An isoleucine sits among the charged side chains of a helix on the target, a glyoxalase-like domain-containing protein from Thermobispora bispora. That helix, with neighbouring strand and loop residues, forms the site for a 74-residue minibinder. Every structure and binding outcome described here comes from computational prediction, not measurement.

Target sequence: MIEVHTVTFDSHDPYRIARWWSDALGWPMGEGGPEDDEILVERPGGRPHLLFQRVPEGKSVKNRLHLDLRPADRTRDEEVERLIALGATLHEDHRFSDGTGWVVLLDPDGNEFCVCRSDAERAAGPS

Starting binder sequence: DDARLRERAERLFRRYLPELRAVSMERVPYRLTNGPVAAFRFELDDGSVLALFLRGDELTIARGNTLTRIDLSQ

Predicted structure:
Amino acid sequence: MIEVHTVTFDSHDPYRIARWWSDALGWPMGEGGPEDDEILVERPGGRPHLLFQRVPEGKSVKNRLHLDLRPADRTRDEEVERLIALGATLHEDHRFSDGTGWVVLLDPDGNEFCVCRSDAERAAGPS
Amino acid sequence: DDARLRERAERLFRRYLPELRAVSMERVPYRLTNGPVAAFRFELDDGSVLALFLRGDELTIARGNTLTRIDLSQ
């Protein structure tokens, strides 16, 4: 039996991007500071966590993996606005007039992730 | 145009957030399926950020975990 322990991100500045994801998710940062080569962002209640590790390379093409996020206590559109205010960038807008769909954002390192409808919105159905 | 929207965003910041001091402002790409939106991100003098979203006479202020909606019509 094997488990996913972390989702690992490479970064030029792992402390900076870890702090952003800690703020975005509301997950505490692990021990460490700006000089460290690895910073953990810990999921409450257990794994997987996020791990950010220092690399010399920058991002040159789209990622072939990305996170799909569902808001816990806000609508999708409220969460998109909050994340943009925190420093995310709108990348692609796949929302439909009936309220379904998702938004692709970039984190401050340019990593793609999706914001989907919350469980409450999905249960309510299209509008 | 962009200059008018930037000036409007700055006036709204001063009007509704007079206790805060911004060191920079940038327009950020944003849209909604039901109409145009102008979005502006402010960096504050304490290093924190917030955004204003303008859709006609609706202002949304996004700061931390708080979204505040304001009807700008008179």

The isoleucine is target Ile84, and the binder meets its helix with several strands and loops. Each step makes one or more substitutions in the parent sequence, meaning the best binder up to that point.

## Step 1: Arg41 to Lys

Binder Arg41, on strand 2, hydrogen-bonds to the backbone of target Ile84 and rests against target Gly87. Does changing it to Lys help or hurt?

It is predicted to hurt, and the binder has no reliable placement. Lysine keeps the positive charge, so arginine's reach and hydrogen-bonding geometry are probably what matter.

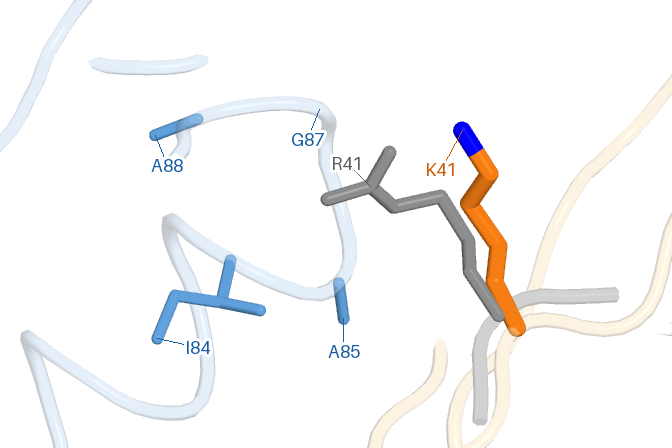
Arg41 to Lys, with the old side chain in gray, the new one in orange, and target Ile84, Ala85, Gly87 and Ala88 in blue. Here and below, any dashes link polar atoms that lie close in one sampled model; only those that persist from model to model count as bonds in the text.

## Step 2: Val28 to Phe

Val28, in a binder loop, grazes target Ile84. Is a Phe here harmful or helpful?

Harmful, by the prediction. No dependable bound arrangement emerges, perhaps because an aromatic ring is too bulky for this edge of the interface.

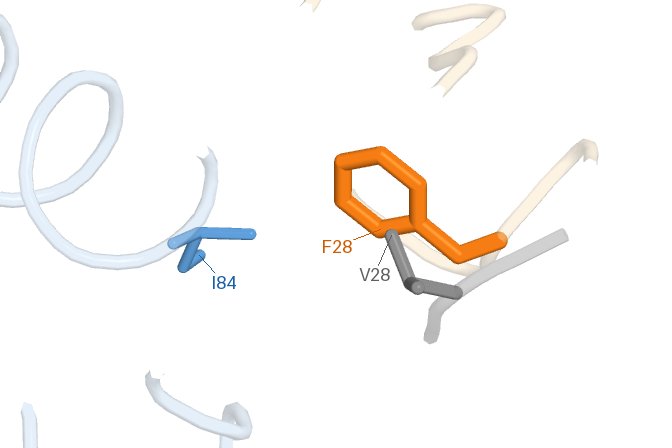
Val28 to Phe beside target Ile84.

## Step 3: Asn65 to Gly

Binder loop residue Asn65 makes a backbone hydrogen bond with target Arg74. Does Gly give better affinity than the parent sequence has?

No, poorer predicted affinity, with an uncertain docking position. Glycine can still form backbone hydrogen bonds, but its flexibility may loosen the loop that presents them.

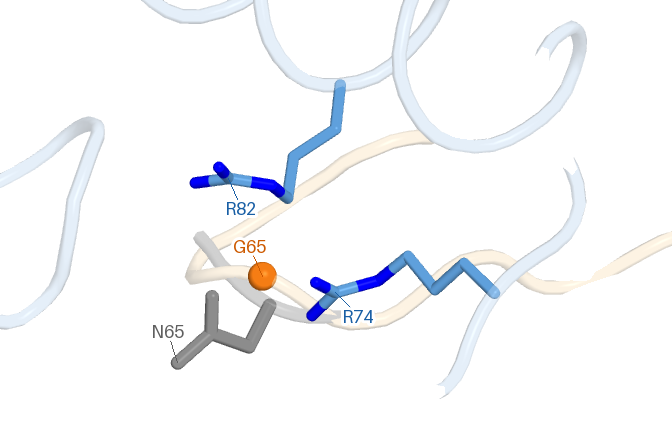
Asn65 to Gly near target Arg74 and Arg82.

## Step 4: Arg31 to Glu, Leu50 to Gln, Phe53 to Tyr

Binder loop residue Arg31 has a backbone hydrogen bond with target Arg95. On binder strand 3, Leu50 has no consistent partner, while Phe53 lies against target Glu81 and Ile84. Do these substitutions help or hurt?

They hurt in the model, leaving the complex poorly defined. The charge reversal, the loss of a hydrophobic strand residue or the added hydroxyl could each be responsible.

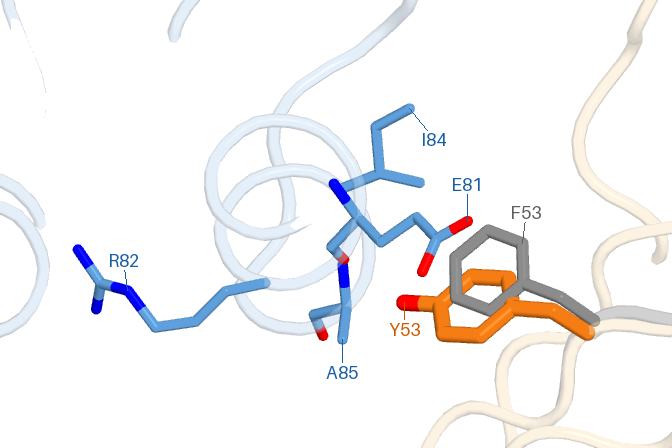
Phe53 to Tyr, overlaid on the parent's pose, with target Glu81, Arg82, Ile84 and Ala85.

## Step 5: Leu67 to Phe

Leu67, on binder strand 5, leans on target Glu78. Is replacing it with Phe harmful or helpful?

Apparently harmful, as computed, and the new contacts cannot be trusted. A rigid ring may fit along the glutamate's carbon chain less well than leucine does.

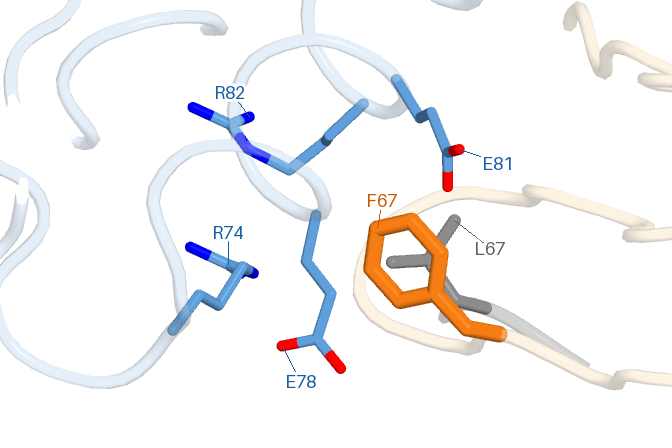
Leu67 to Phe with target Arg74, Glu78, Glu81 and Arg82.

## Step 6: Arg41 to Gln, Phe53 to Lys, Leu67 to Lys

Together, these binder strand residues contact target Glu78, Glu81, Ile84 and Gly87. Does the combination improve on the affinity of the parent sequence?

No, affinity is expected to be poorer, and no clear binding mode appears. Lysines might seem to suit the glutamates, but any attraction probably fails to repay the lost hydrophobic packing and arginine contacts. The individual effects cannot be separated.

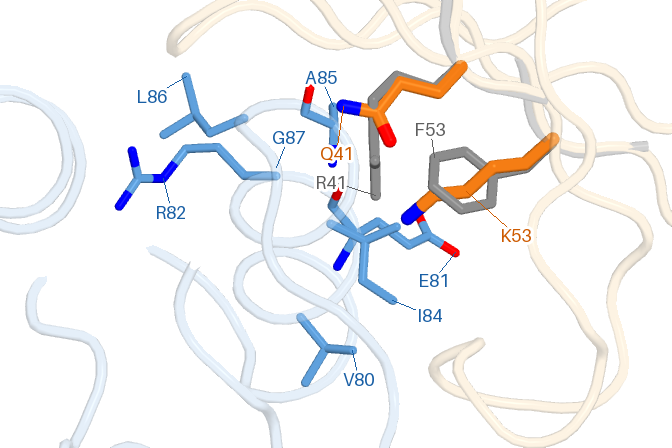
Arg41 to Gln and Phe53 to Lys, overlaid on the parent's pose, with target residues including Glu81, Ile84 and Gly87.

## Step 7: Phe53 to Gln

Binder Phe53 covers target Glu81 and Ile84. Does changing this residue alone to Gln help or hurt?

The prediction is that it hurts, with the binder's position left in doubt. A polar amide is likely a poor substitute for a flat hydrophobic ring against isoleucine.

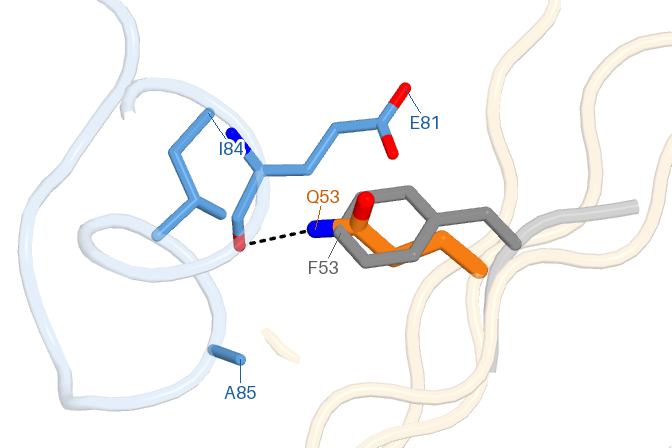
Phe53 to Gln with target Glu81, Ile84 and Ala85.

## Step 8: Val49 to Phe

Val49, on binder strand 3, sits against target Leu86. Is Phe harmful or helpful?

Helpful, according to the model, and Phe49 enters the parent sequence. The ring only brushes target Ala85, while binder Arg69 gains a salt bridge with target Glu78. The benefit may therefore come from a shift in how the binder sits.

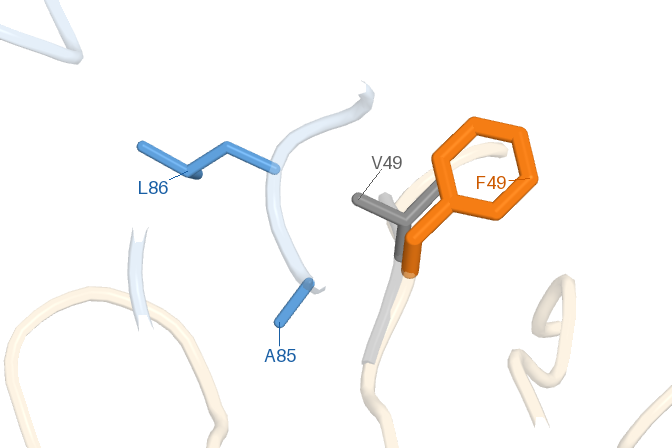
Val49 to Phe near target Ala85 and Leu86.

## Step 9: Val28 to Ile

Binder Val28 still makes only glancing contact with target Ile84. Does the slightly larger Ile give better affinity than the parent sequence has?

No, modelled affinity is poorer. Ile28 does settle against target Ile84, but binder Arg41 loses its packing with target Gly87. Tightening one contact may disturb a more valuable one.

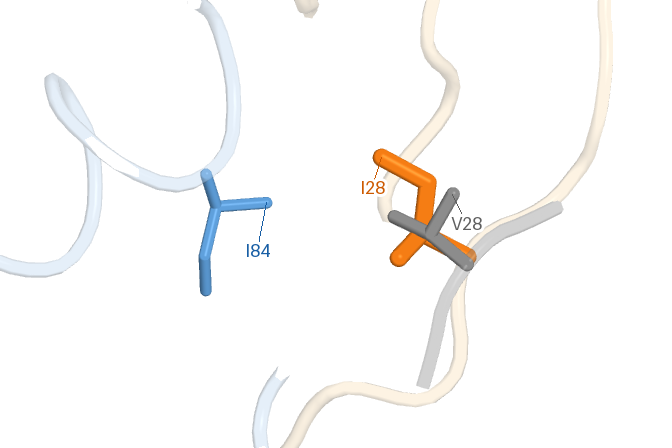
Val28 to Ile beside target Ile84.

## Step 10: Phe53 to Asp

The ring of binder Phe53 rests on target Glu81 and Ile84. Does Asp help or hurt?

It hurts badly in the prediction, which yields no credible complex. Aspartate removes the hydrophobic surface and probably repels target Glu81 as well.

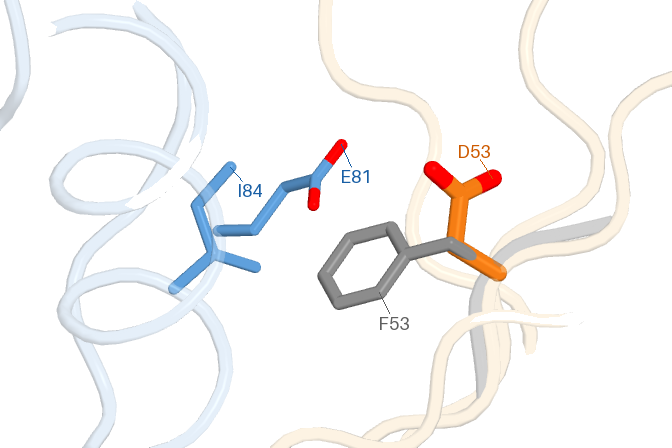
Phe53 to Asp, overlaid on the parent's pose, with target Glu81 and Ile84.

## Step 11: Gly56 to Pro

Gly56 lies in a binder loop without lasting target contact. Is Pro harmful or helpful?

Helpful, the calculation suggests, and Pro56 is carried forward. It does not engage the target either, and binder Arg69 loses its salt bridge with target Glu81. The contacts do not explain the gain, though proline may stiffen the loop in a useful shape.

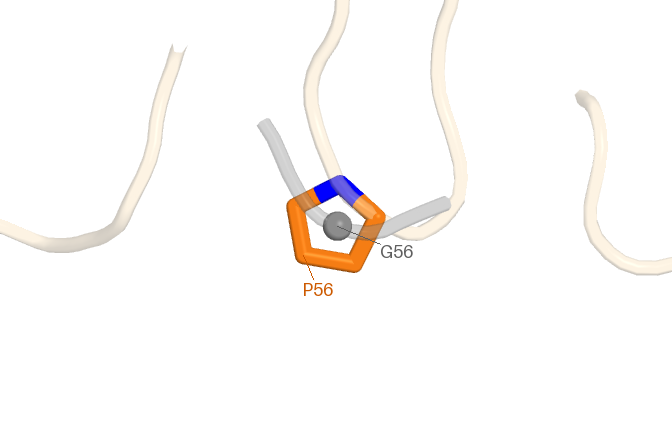
Gly56 to Pro, with no target residue near enough to draw.

## Step 12: Val28 to Ala, Arg31 to Ile, Ala51 to Ser

Binder Val28 skims target Ile84, and binder Ala51, on strand 3, meets target Ala85. Binder Arg31 now lies against target Asp93 while keeping its backbone bond with target Arg95. Does this set give better affinity than the parent sequence has?

No, far poorer predicted affinity, with no settled placement. Lost loop contacts or a hydroxyl in a tight nonpolar spot could explain it, but no single substitution can be blamed.

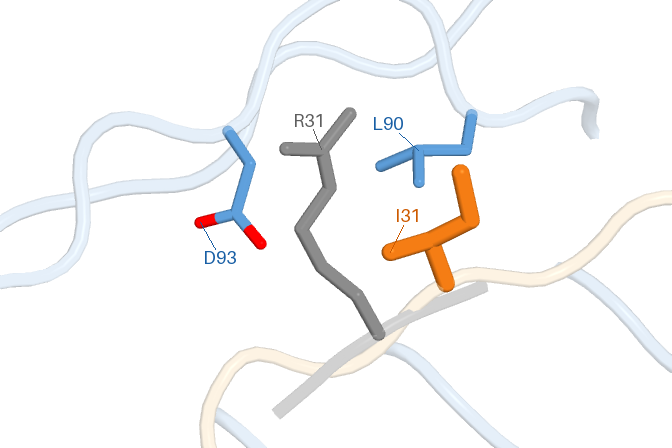
Arg31 to Ile near target Leu90 and Asp93.

## Step 13: Phe53 to Tyr

Binder Phe53, against target Glu81 and Ile84, becomes Tyr with no accompanying change. Does this help or hurt?

It is computed to hurt greatly, and the binding mode becomes uncertain. Tyrosine adds only a hydroxyl, which suggests that the ring's tip has no room or no partner for a polar group.

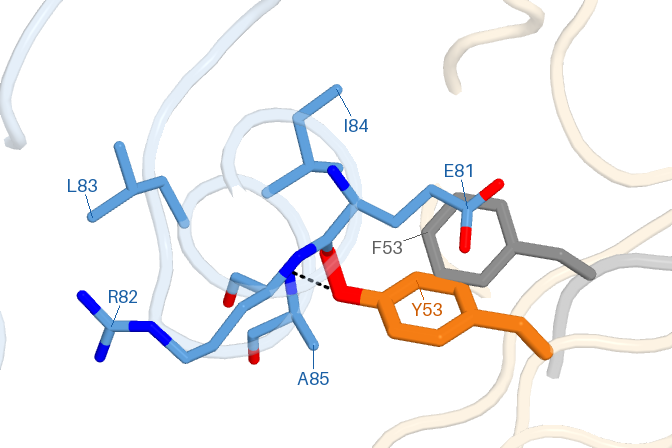
Phe53 to Tyr with target residues Glu81 through Ala85.

## Step 14: Thr66 to Ala

Thr66, on binder strand 5, lightly touches target Arg74. Is Ala harmful or helpful?

Neither, apparently: the prediction is about the same, and the parent sequence keeps Thr66. Alanine makes the same faint contact, so threonine's extra atoms probably contribute little.

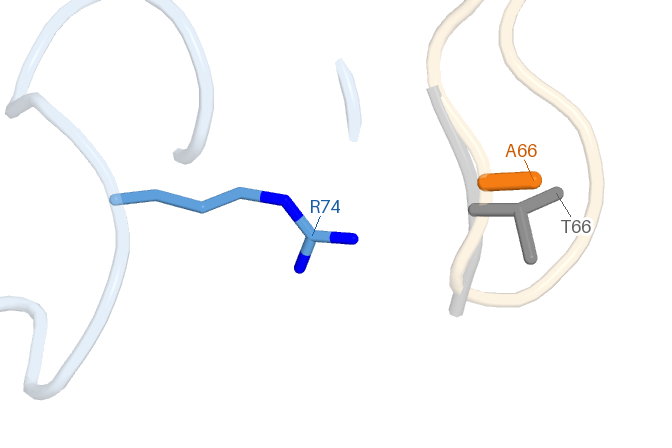
Thr66 to Ala beside target Arg74.

## Step 15: Ala38 to Pro, Ser48 to Thr, Arg69 to Ala

In the binder, loop residue Ala38 and strand 3 residue Ser48 lack stable target contacts, while Arg69 on strand 5 forms a salt bridge with target Glu78. Do these substitutions give better affinity than the parent sequence has?

Yes, better predicted affinity, and all three are kept. None of the new residues holds on to the target. However, binder Thr33 gains packing with target Ser97, and binder Asn65 trades a hydrogen bond to target Arg74 for one to target Arg82, retaining its backbone bond with the former. The binder may be reseating itself, although which substitution drives this is unknown.

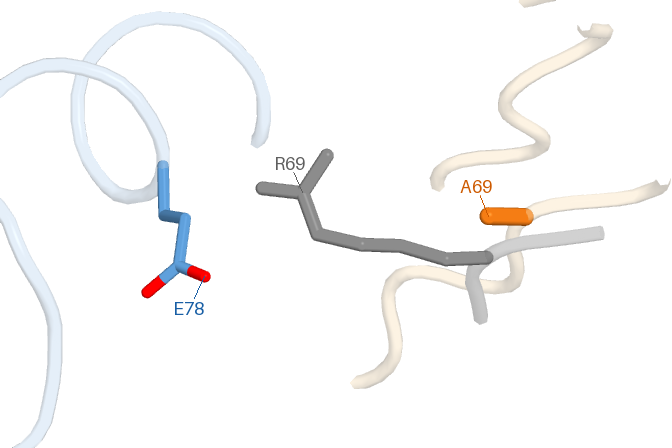
Arg69 to Ala near target Glu78.

## Step 16: Arg41 to Lys

Binder Arg41 now hydrogen-bonds to the backbone of target Ile84 and Ala88 and lies along target Ala85 and Gly87. Does Lys help or hurt in this setting?

It hurts severely, as modelled. Lys41 loses the hydrogen bonds and merely grazes target Ile84, Ala85 and Gly87. Arginine's broad guanidinium group can probably bridge backbone carbonyls at the helix end in a way that lysine's amine cannot.

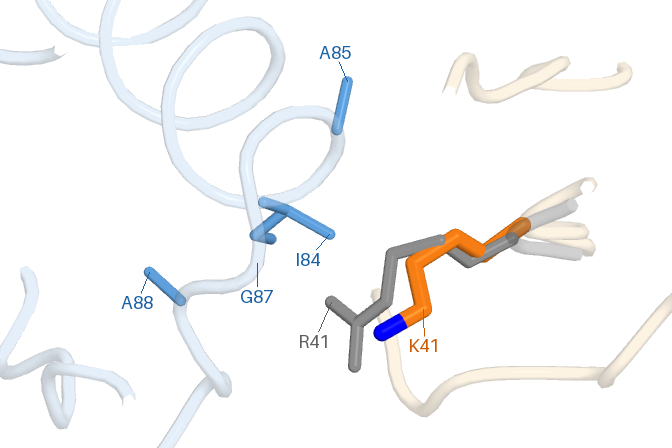
Arg41 to Lys with target Ile84, Ala85, Gly87 and Ala88.

## Step 17: Arg31 to Gln, Arg41 to Met, Asn65 to Gln

Binder Arg31 contacts target Asp93 and Arg95, binder Arg41 holds the end of the target helix, and binder Asn65 bonds with target Arg74 and Arg82. Is changing all three harmful or helpful?

Very harmful, by the prediction, with no trustworthy arrangement to inspect. Methionine's side chain cannot donate arginine's hydrogen bonds, a plausible cause, but the other substitutions may contribute.

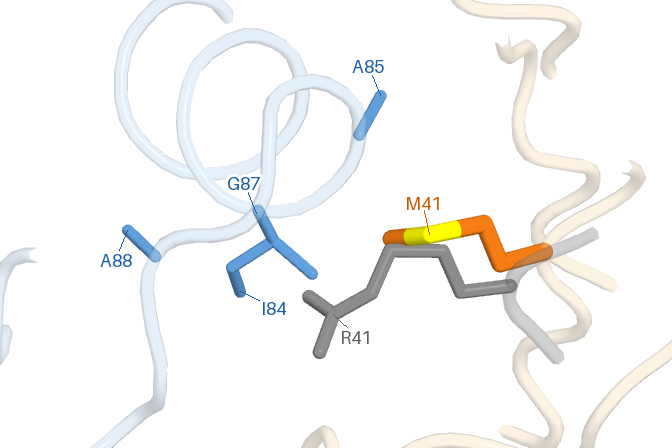
Arg41 to Met with target Ile84, Ala85, Gly87 and Ala88.

## Step 18: Val28 to Ala, Arg55 to Tyr, Gly64 to Leu

Binder Val28 brushes target Ile84, and binder Arg55, on strand 3, forms a salt bridge with target Glu81. Binder loop residue Gly64 just reaches target Arg82 and Leu86. Does this variant have better affinity than the parent sequence?

No, its expected affinity is far poorer, and its docking is unresolved. Losing the salt bridge, crowding the glycine's loop or trimming the valine might each play a part.

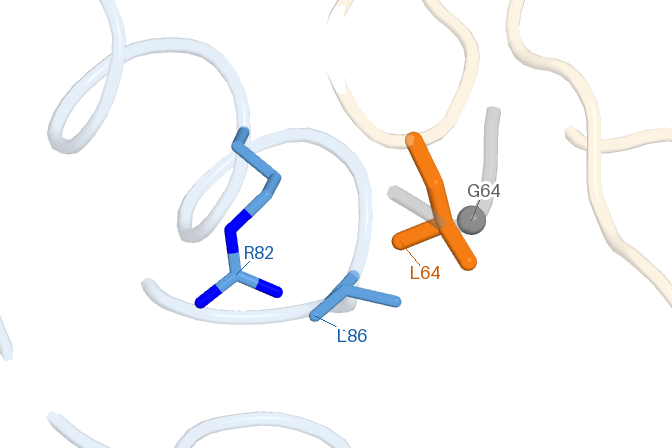
Gly64 to Leu near target Arg82 and Leu86.

## Step 19: Phe53 to Trp

Binder Phe53 remains seated on target Glu81 and Ile84. Does the larger aromatic Trp help or hurt?

It is predicted to hurt a great deal, and the binder finds no convincing position. The double ring probably exceeds the space that phenylalanine fills.

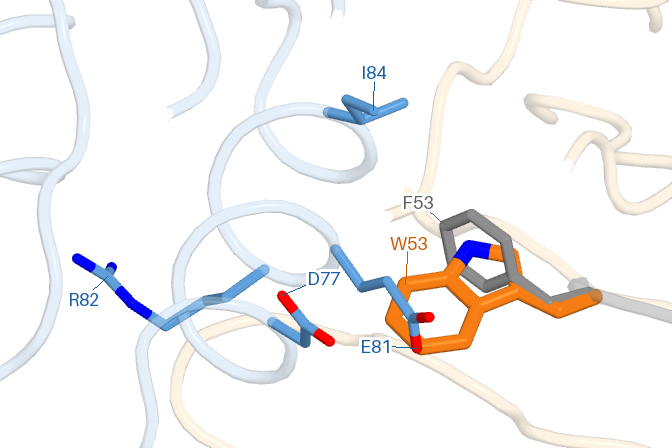
Phe53 to Trp, overlaid on the parent's pose, with target Asp77, Glu81, Arg82 and Ile84.

## The resulting design

The best design comes from step 15 and carries Ala38 to Pro, Ser48 to Thr, Val49 to Phe, Gly56 to Pro and Arg69 to Ala. It fares far better than the starting binder in the predictions, and its interface is modelled with confidence.

Final binder sequence: DDARLRERAERLFRRYLPELRAVSMERVPYRLTNGPVPAFRFELDDGTFLALFLRPDELTIARGNTLTAIDLSQ

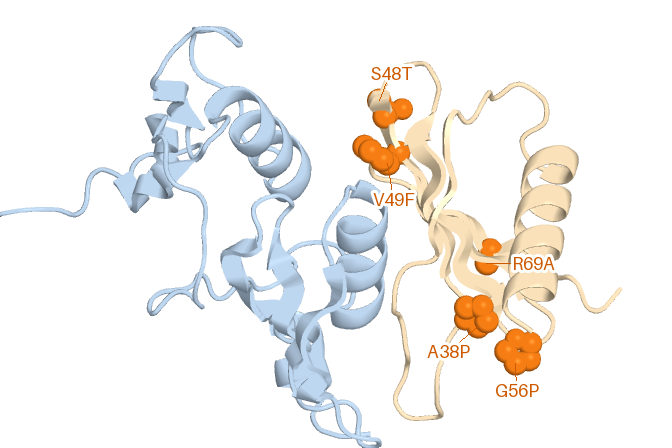
The whole final complex, with the target in pale blue, the binder in pale orange, and side chains that differ from the start as orange spheres.

## What this target wants

The predictions most clearly favor arginine at binder position 41, bonding to the backbone of target Ile84 and Ala88, and phenylalanine at binder position 53, covering target Glu81 and Ile84. They also prefer binder Leu67 to Phe against target Glu78, and binder Asn65 to Gly beside target Arg74 and Arg82.

Other contacts complete the modelled interface without being tested singly. Binder Tyr30 lies over target Val80, Glu81 and Ile84 and hydrogen-bonds to target Glu81 and Arg95. The binder's small Ala51 meets target Ala85, and its positive Arg55 pairs with target Glu81. Binder Arg31 and Thr33 engage the target stretch from Asp93 to Ser97.

The predicted gains come from around this core: Phe49, Pro56, and the combination of Pro38, Thr48 and Ala69. A salt bridge from binder position 69 appears dispensable in that combination. The predictions argue against lysine at binder position 41, polar, charged or larger replacements for Phe53, and added bulk at Val28, even when it brings closer contact with the target.